Designing a nanobody against Gp35

The target is Gp35, from unclassified Caudoviricetes: MPRKSEGAGSKLPPFFDRQKFLHQTRNMTQMEVAEVIGKSQSYISYIKSGKVEILTNDVTPLINQGFGRAEDYINEKYL

The starting nanobody, numbered sequentially along its chain, is: EVQLVESGGGVVQPGGSLRLSCVASRIISGIGAMAWYRQTPGNQRDWLATILRSGNTNYADSVKGRFTVSRDNAKNTVYLQMNSLRPEDTALYYCRDVVKNYWGQGTLVTVSS

Co-folded model of the target and the binder:
């Protein structure tokens, strides 16, 4: 299971925003999201609960199938 | 291993219609998310449309309103209905199994007056 970023001192906000991810996938079932990104439904549950950070490999397949653009997933702090 | 075969390409006049088919074989559990792409010489393949197992669809802006993707799960087939065809729609059209990343051989569409 992927872990949150580990580092000393202050932590930066996640690169990808969880609420934006949920918005871009709002019309998909959890199973459909899992199918598109090539992960388990459990992995999607971990994203929804904030237990894992959203990675580039989670976002790219969604973009490739027309579910938003890269900036639609990126934390506003980095735009 | 999934094997995908596109068909239905041909020559049509501008404003015409064609329906492409993509038949999948050697499937254990049915087709999942499927997509259509097209390619002109010297260019990358352009995404056109995706259909999820549920029937939910997405379209590129360039084809939205003119192209419709659909599926027949009993036949392991996806379709691309192309209406109001334009000369710029001339291309080799491919279907793709999105998750497994299998591609068909392509079917040629030529729109010419």
């Amino acid at each position: 299971m992927p872990r949150k970023s580990e580092g000393a001192g202050s932590k930066l906000p996640p690169f990808f925003d969880r609420q934006k991810f949920l918005h871009q996938t709002r019309n998909m079932t959890q199973m459909e999201v899992a199918e598109v990104i090539g992960k388990s439904q459990s992995y999607i549950s971990y994203i929804k609960s904030g237990k894992v950070e959203i990675l580039t490999n989670d976002v790219t397949p969604l973009i490739n199938q027309g579910f938003g653009r890269a900036e639609d997933y990126i934390n506003e702090k980095y735009l | 291993e999934v094997q995908l075969v596109e068909s239905g390409g041909g020559v049509v006049q501008p404003g015409g219609s064609l329906r492409l088919s993509c038949v999948a074989s050697r499937i254990i559990s049915g087709i999942g998310a499927m997509a259509w792409y097209r390619q002109t010489p010297g260019n990358q393949r352009d995404w056109l449309a995706t259909i999820l197992r549920s029937g939910n669809t997405n379209y590129a802006d360039s084809v939205k309103g003119r192209f419709t993707v659909s599926r027949d799960n009993a036949k392991n087939t996806v379709y691309l209905q192309m209406n109001s065809l334009r000369p710029e729609d001339t291309a080799l059209y491919y279907c793709r199994d999105v998750v497994k990343n299998y591609w068909g051989q392509g079917t040629l569409v030529t729109v010419s007056s």

All structures here are computed models, and all binding outcomes are predictions drawn from them, not measurements.

The first mutant is T50S. In the starting design, our initial template, T50 of CDR2 hydrogen-bonds to target Q65 and rests against it. The predicted binding call is weakened relative to the template. The mutant yields no reliable pose, so we can only infer that threonine's methyl group helps with packing or with aiming the hydroxyl. T50 stays.

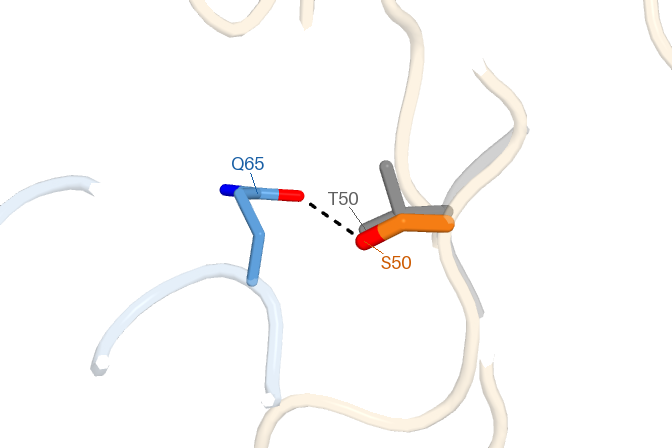
T50S beside target Q65, with the old side chain in gray, the new one in orange and the target in blue. Dashes in these pictures mark polar contacts in a single prediction; the description keeps to bonds found in a majority of the models.

A33V enlarges a CDR1 residue that makes a backbone hydrogen bond with target E35. The predicted effect on affinity is strongly beneficial. Valine lies against target E35 and V36, and its two extra methyl groups probably fill space along that helix that alanine leaves open. This mutant becomes the template.

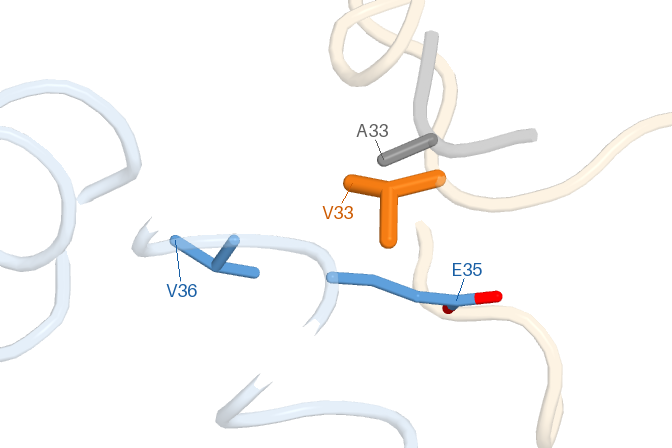
A33V with target E35 and V36.

N58Q lengthens a CDR2 side chain that hydrogen-bonds to the backbone of target Q65 and G66 and touches G66 and F67. For this edit, modelled binding is about steady. Glutamine still touches G66 and F67 but loses the hydrogen bonds, which suggests that they contribute little net strength, perhaps because water can replace them. The template keeps N58.

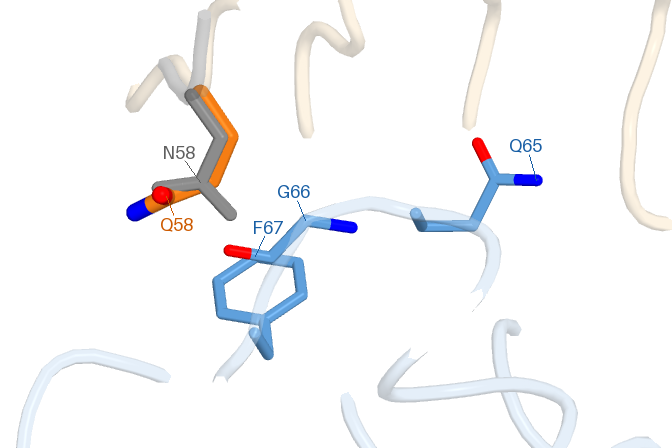
N58Q with target Q65, G66 and F67.

N56S shortens a CDR2 residue that hydrogen-bonds to the backbone of target N27. The computed call is weaker binding than the template. Serine only grazes N27, and binder R53 loses its contact with target M31. The shorter side chain probably cannot span the gap to this target loop, and the edit is dropped.

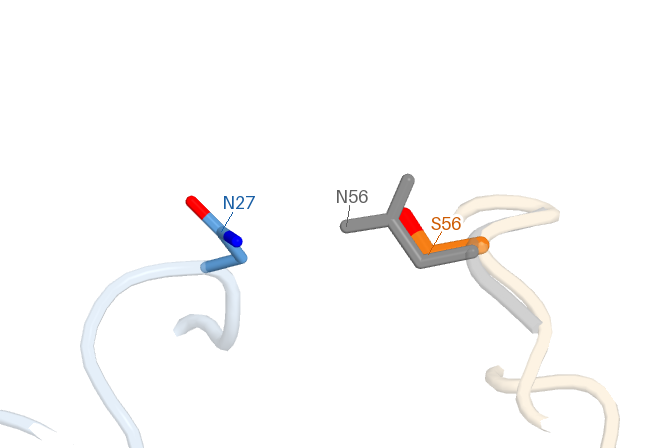
N56S with target N27.

A35Q/R53K/N58T/V99Y alters all three CDRs. In the template, binder A35 brushes target Q65, N58 meets target Q65, G66 and F67, and V99 leans on target E35. Binder R53 touches target M31, makes a backbone hydrogen bond with E32 and forms a salt bridge with E35. The expected effect on affinity is strongly detrimental. No dependable pose emerges. Crowding by the larger glutamine and tyrosine is plausible, but no single edit can be blamed, and none is kept.

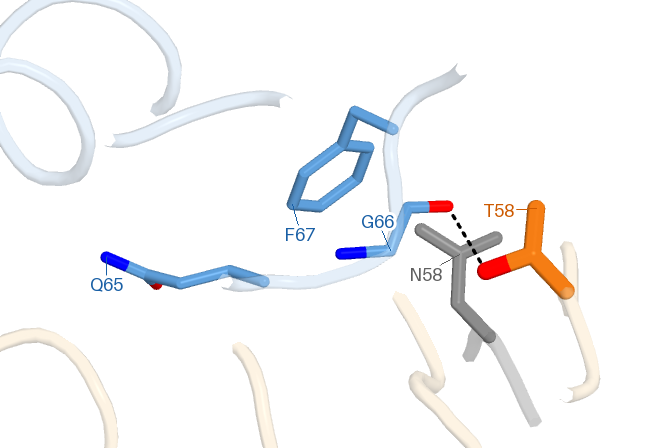
The N58T edit with target Q65, G66 and F67.

V99A trims the CDR3 valine that leans on target E35. For this edit, predicted binding is much higher. Alanine still touches E35, while binder V33 gains a backbone hydrogen bond with it, and binder V33 and R53 both gain packing against target E32. A smaller residue at 99 seems to let the neighbouring loops settle onto the helix. The template now carries A33V/V99A.

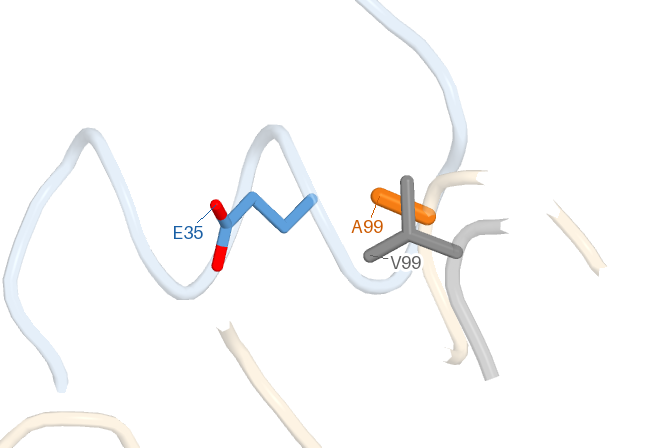
V99A with target E35.

V33A restores the original alanine where valine now contacts target E32, E35 and V36. The predicted binding call is weakened relative to the template. Alanine retains only the backbone hydrogen bond with E35. Binder R53 also stops packing against E35, although framework W47 gains a hydrogen bond to target Q65. Valine's bulk apparently still matters with A99 present, so V33 stays.

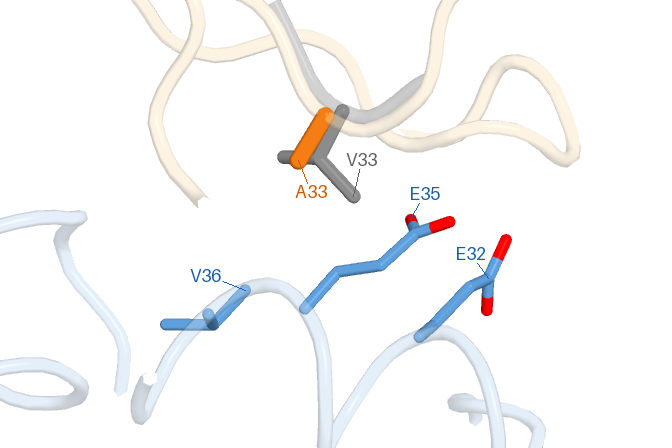
V33A with target E32, E35 and V36.

V33H/T50L/L52D/R53K changes that same valine and three CDR2 residues. Binder T50 hydrogen-bonds to the side chain and backbone of target Q65, L52 sits against target M28, E32 and F67, and R53 runs along target M31, E32 and E35. The computed effect on affinity is strongly detrimental. The model cannot place this mutant with confidence. Leucine has no hydroxyl to offer Q65, and aspartate would bring negative charge near E32, but these possible causes are not separated. The template stands.

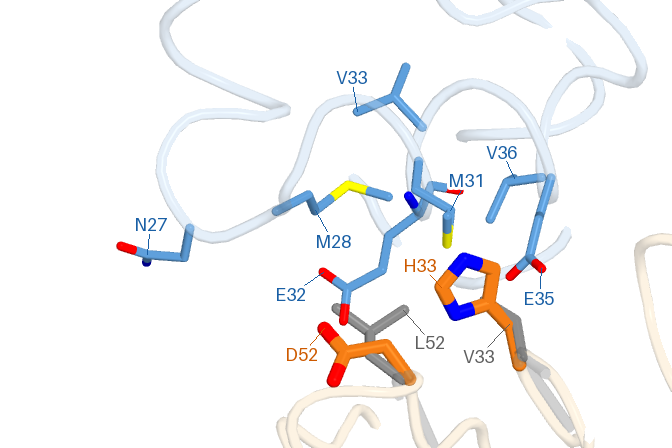
Binder edits L52D and V33H, laid onto the template's pose, with target N27, M28, M31, E32, V33, E35 and V36.

R53K now comes alone. The arginine packs along target M31, E32 and E35, with a backbone hydrogen bond to E32 and a salt bridge to E35. For this edit, expected binding is lower. Lysine keeps only the backbone bond. Positive charge alone seems insufficient, probably because arginine's broad guanidinium group reaches farther and pairs better with a carboxylate. R53 is retained.

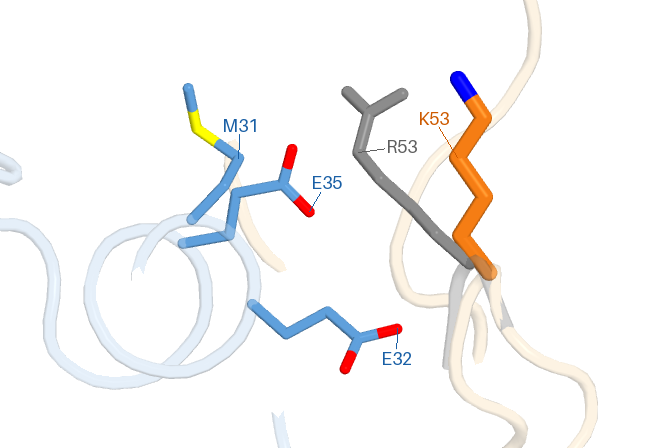
R53K with target M31, E32 and E35.

G30S adds a small side chain at a CDR1 position with no persistent target contact. The predicted binding call is essentially unchanged. Serine finds no lasting partner either, as suits a position outside the interface. The template keeps glycine.

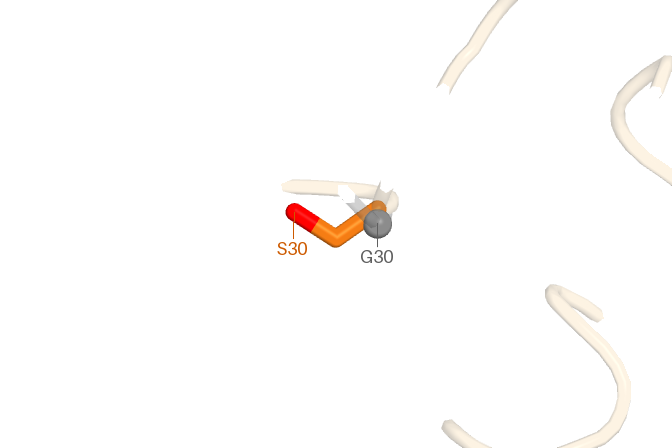
G30S, with no target residue close enough to be drawn.

R53Y puts an aromatic ring in place of the arginine that lies along target M31 and E32 and pairs with E35. The modelled effect on affinity is strongly detrimental. Tyrosine touches all three residues, but the salt bridge and backbone hydrogen bond are gone and the pose shifts. Together with the lysine result, this suggests that the acidic patch needs well-placed polar partners as well as coverage. Arginine stays.

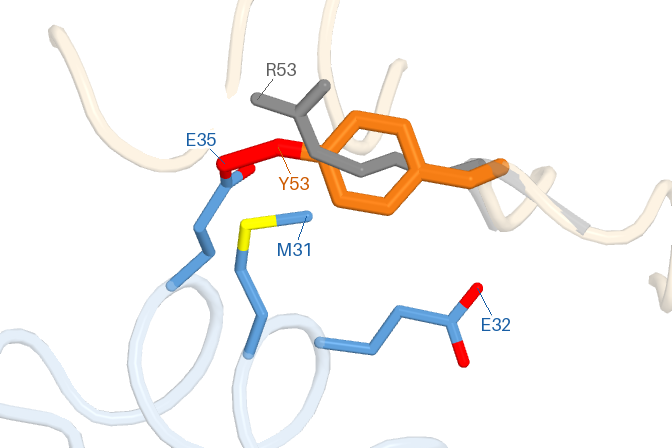
R53Y with target M31, E32 and E35.

In L52D/R53K/N56W/R96Y, the residues replaced are L52, against target M28, E32 and F67; R53, paired with target E35; N56, bonded to the backbone of target N27; and R96 of CDR3, which just skims target Q65. For this combination, predicted binding is much lower. There is no trustworthy pose to inspect. R53K is unfavourable alone and may contribute, and aspartate looks ill suited to a partly nonpolar, partly acidic site, but each edit's share is unknown. All are discarded.

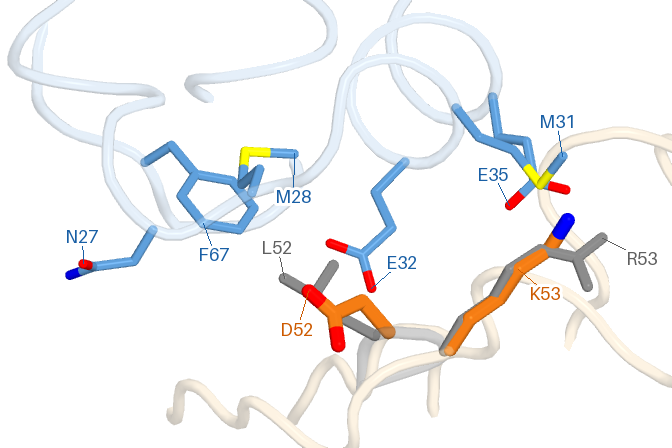
R53K and L52D, laid onto the template's pose, with target N27, M28, M31, E32, E35 and F67.

T50S returns, this time on the A33V/V99A template, where threonine rests against target Q65 and hydrogen-bonds to both its side chain and backbone. The computed call is weaker binding than the template. Serine keeps the side-chain bond but loses the backbone bond and the packing, and binder V33 loses contact with target E32. This supports the inference that the methyl group helps seat position 50 against Q65. Threonine is kept.

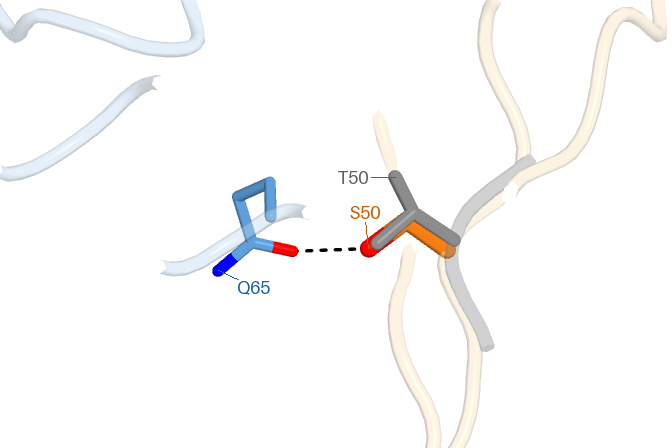
T50S with target Q65.

V33K introduces a long, positive side chain where valine contacts target E32, E35 and V36. The expected effect on affinity is strongly detrimental. No convincing pose is found. Despite the nearby glutamates, the site probably has room only for a compact group, with alanine underfilling it and lysine overfilling it. V33 remains.

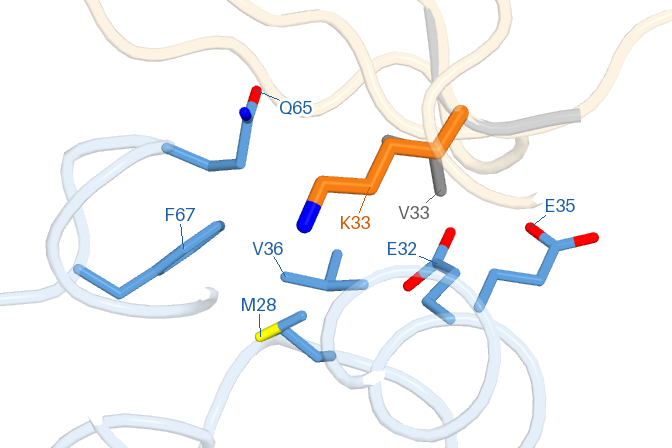
V33K, laid onto the template's pose, with target M28, E32, E35, V36, Q65 and F67.

I31L/T57A/V98F/K100R changes V98 of CDR3, which touches target Q65, and three binder residues with no regular target contact. For this mutant, modelled binding is higher. F98 reaches target E35 and V36 as well as Q65, while the other three positions stay out of regular contact. Binder W47 gains a hydrogen bond to target Q65, and R53 gains a salt bridge to target E32. In exchange, binder V33 and R53 stop packing against target E35, and R53 leaves target M31. A ring bridging two helical stretches of the target is a plausible explanation, though this mutant does not isolate it. All four edits enter the template.

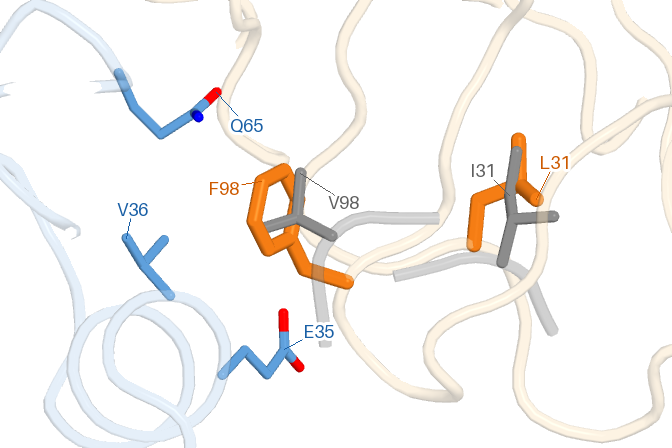
V98F and I31L with target E35, V36 and Q65.

F98I replaces the ring spanning target E35, V36 and Q65 with a branched aliphatic side chain. The predicted binding call is weakened relative to the template. Isoleucine, like the original valine, reaches only Q65. Binder R53 loses its salt bridge to target E32 but regains M31, binder V33 again packs against target E35, and binder S54 gains a backbone hydrogen bond with target E32. This single edit supports a contribution from phenylalanine itself, probably through its reach. F98 stays.

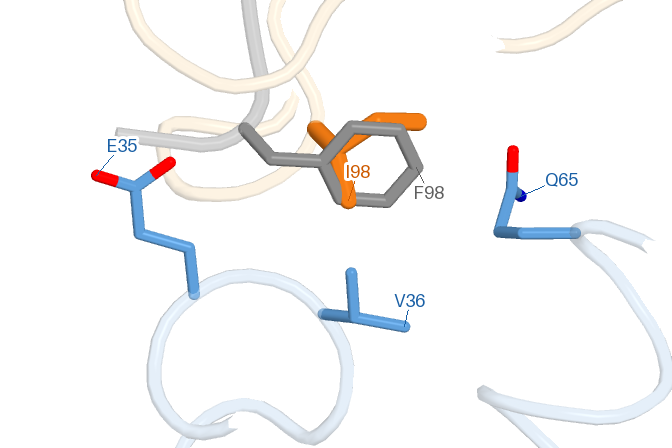
F98I with target E35, V36 and Q65.

The best design overall is I31L/A33V/T57A/V98F/V99A/K100R, which has a confidently modelled interface and is predicted to bind far better than the start: EVQLVESGGGVVQPGGSLRLSCVASRIISGLGVMAWYRQTPGNQRDWLATILRSGNANYADSVKGRFTVSRDNAKNTVYLQMNSLRPEDTALYYCRDFARNYWGQGTLVTVSS

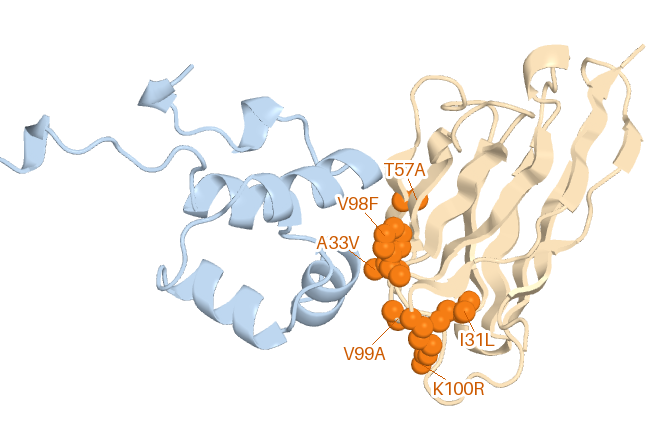
The whole final complex, with the target in pale blue, the binder in pale orange and the side chains that differ from the start as orange spheres.

The predictions favor a binder that covers two neighbouring parts of Gp35: the helix bearing E32, E35 and V36, and the stretch from Q65 to F67. Against the helix, they favor a compact hydrophobic valine at binder position 33, a small alanine at 99, and arginine at 53 to pair with the glutamates. At target Q65, they favor threonine at binder position 50, alongside hydrogen bonds from framework Y37 and W47, neither of which is varied. Binder F98 and L52 link the two parts with nonpolar surface, although L52 is only tested in combinations.

Binder position 58 tolerates either asparagine or glutamine, and position 30 either glycine or serine. Asparagine is preferred to serine at 56, though its bond to target N27 does not appear in the final interface. The changes to avoid, according to the models, are lysine or alanine at 33, serine at 50, lysine or tyrosine at 53, and a smaller aliphatic residue at 98. Aspartate at 52 and a bulky residue at 99 are also suspect, on less direct evidence.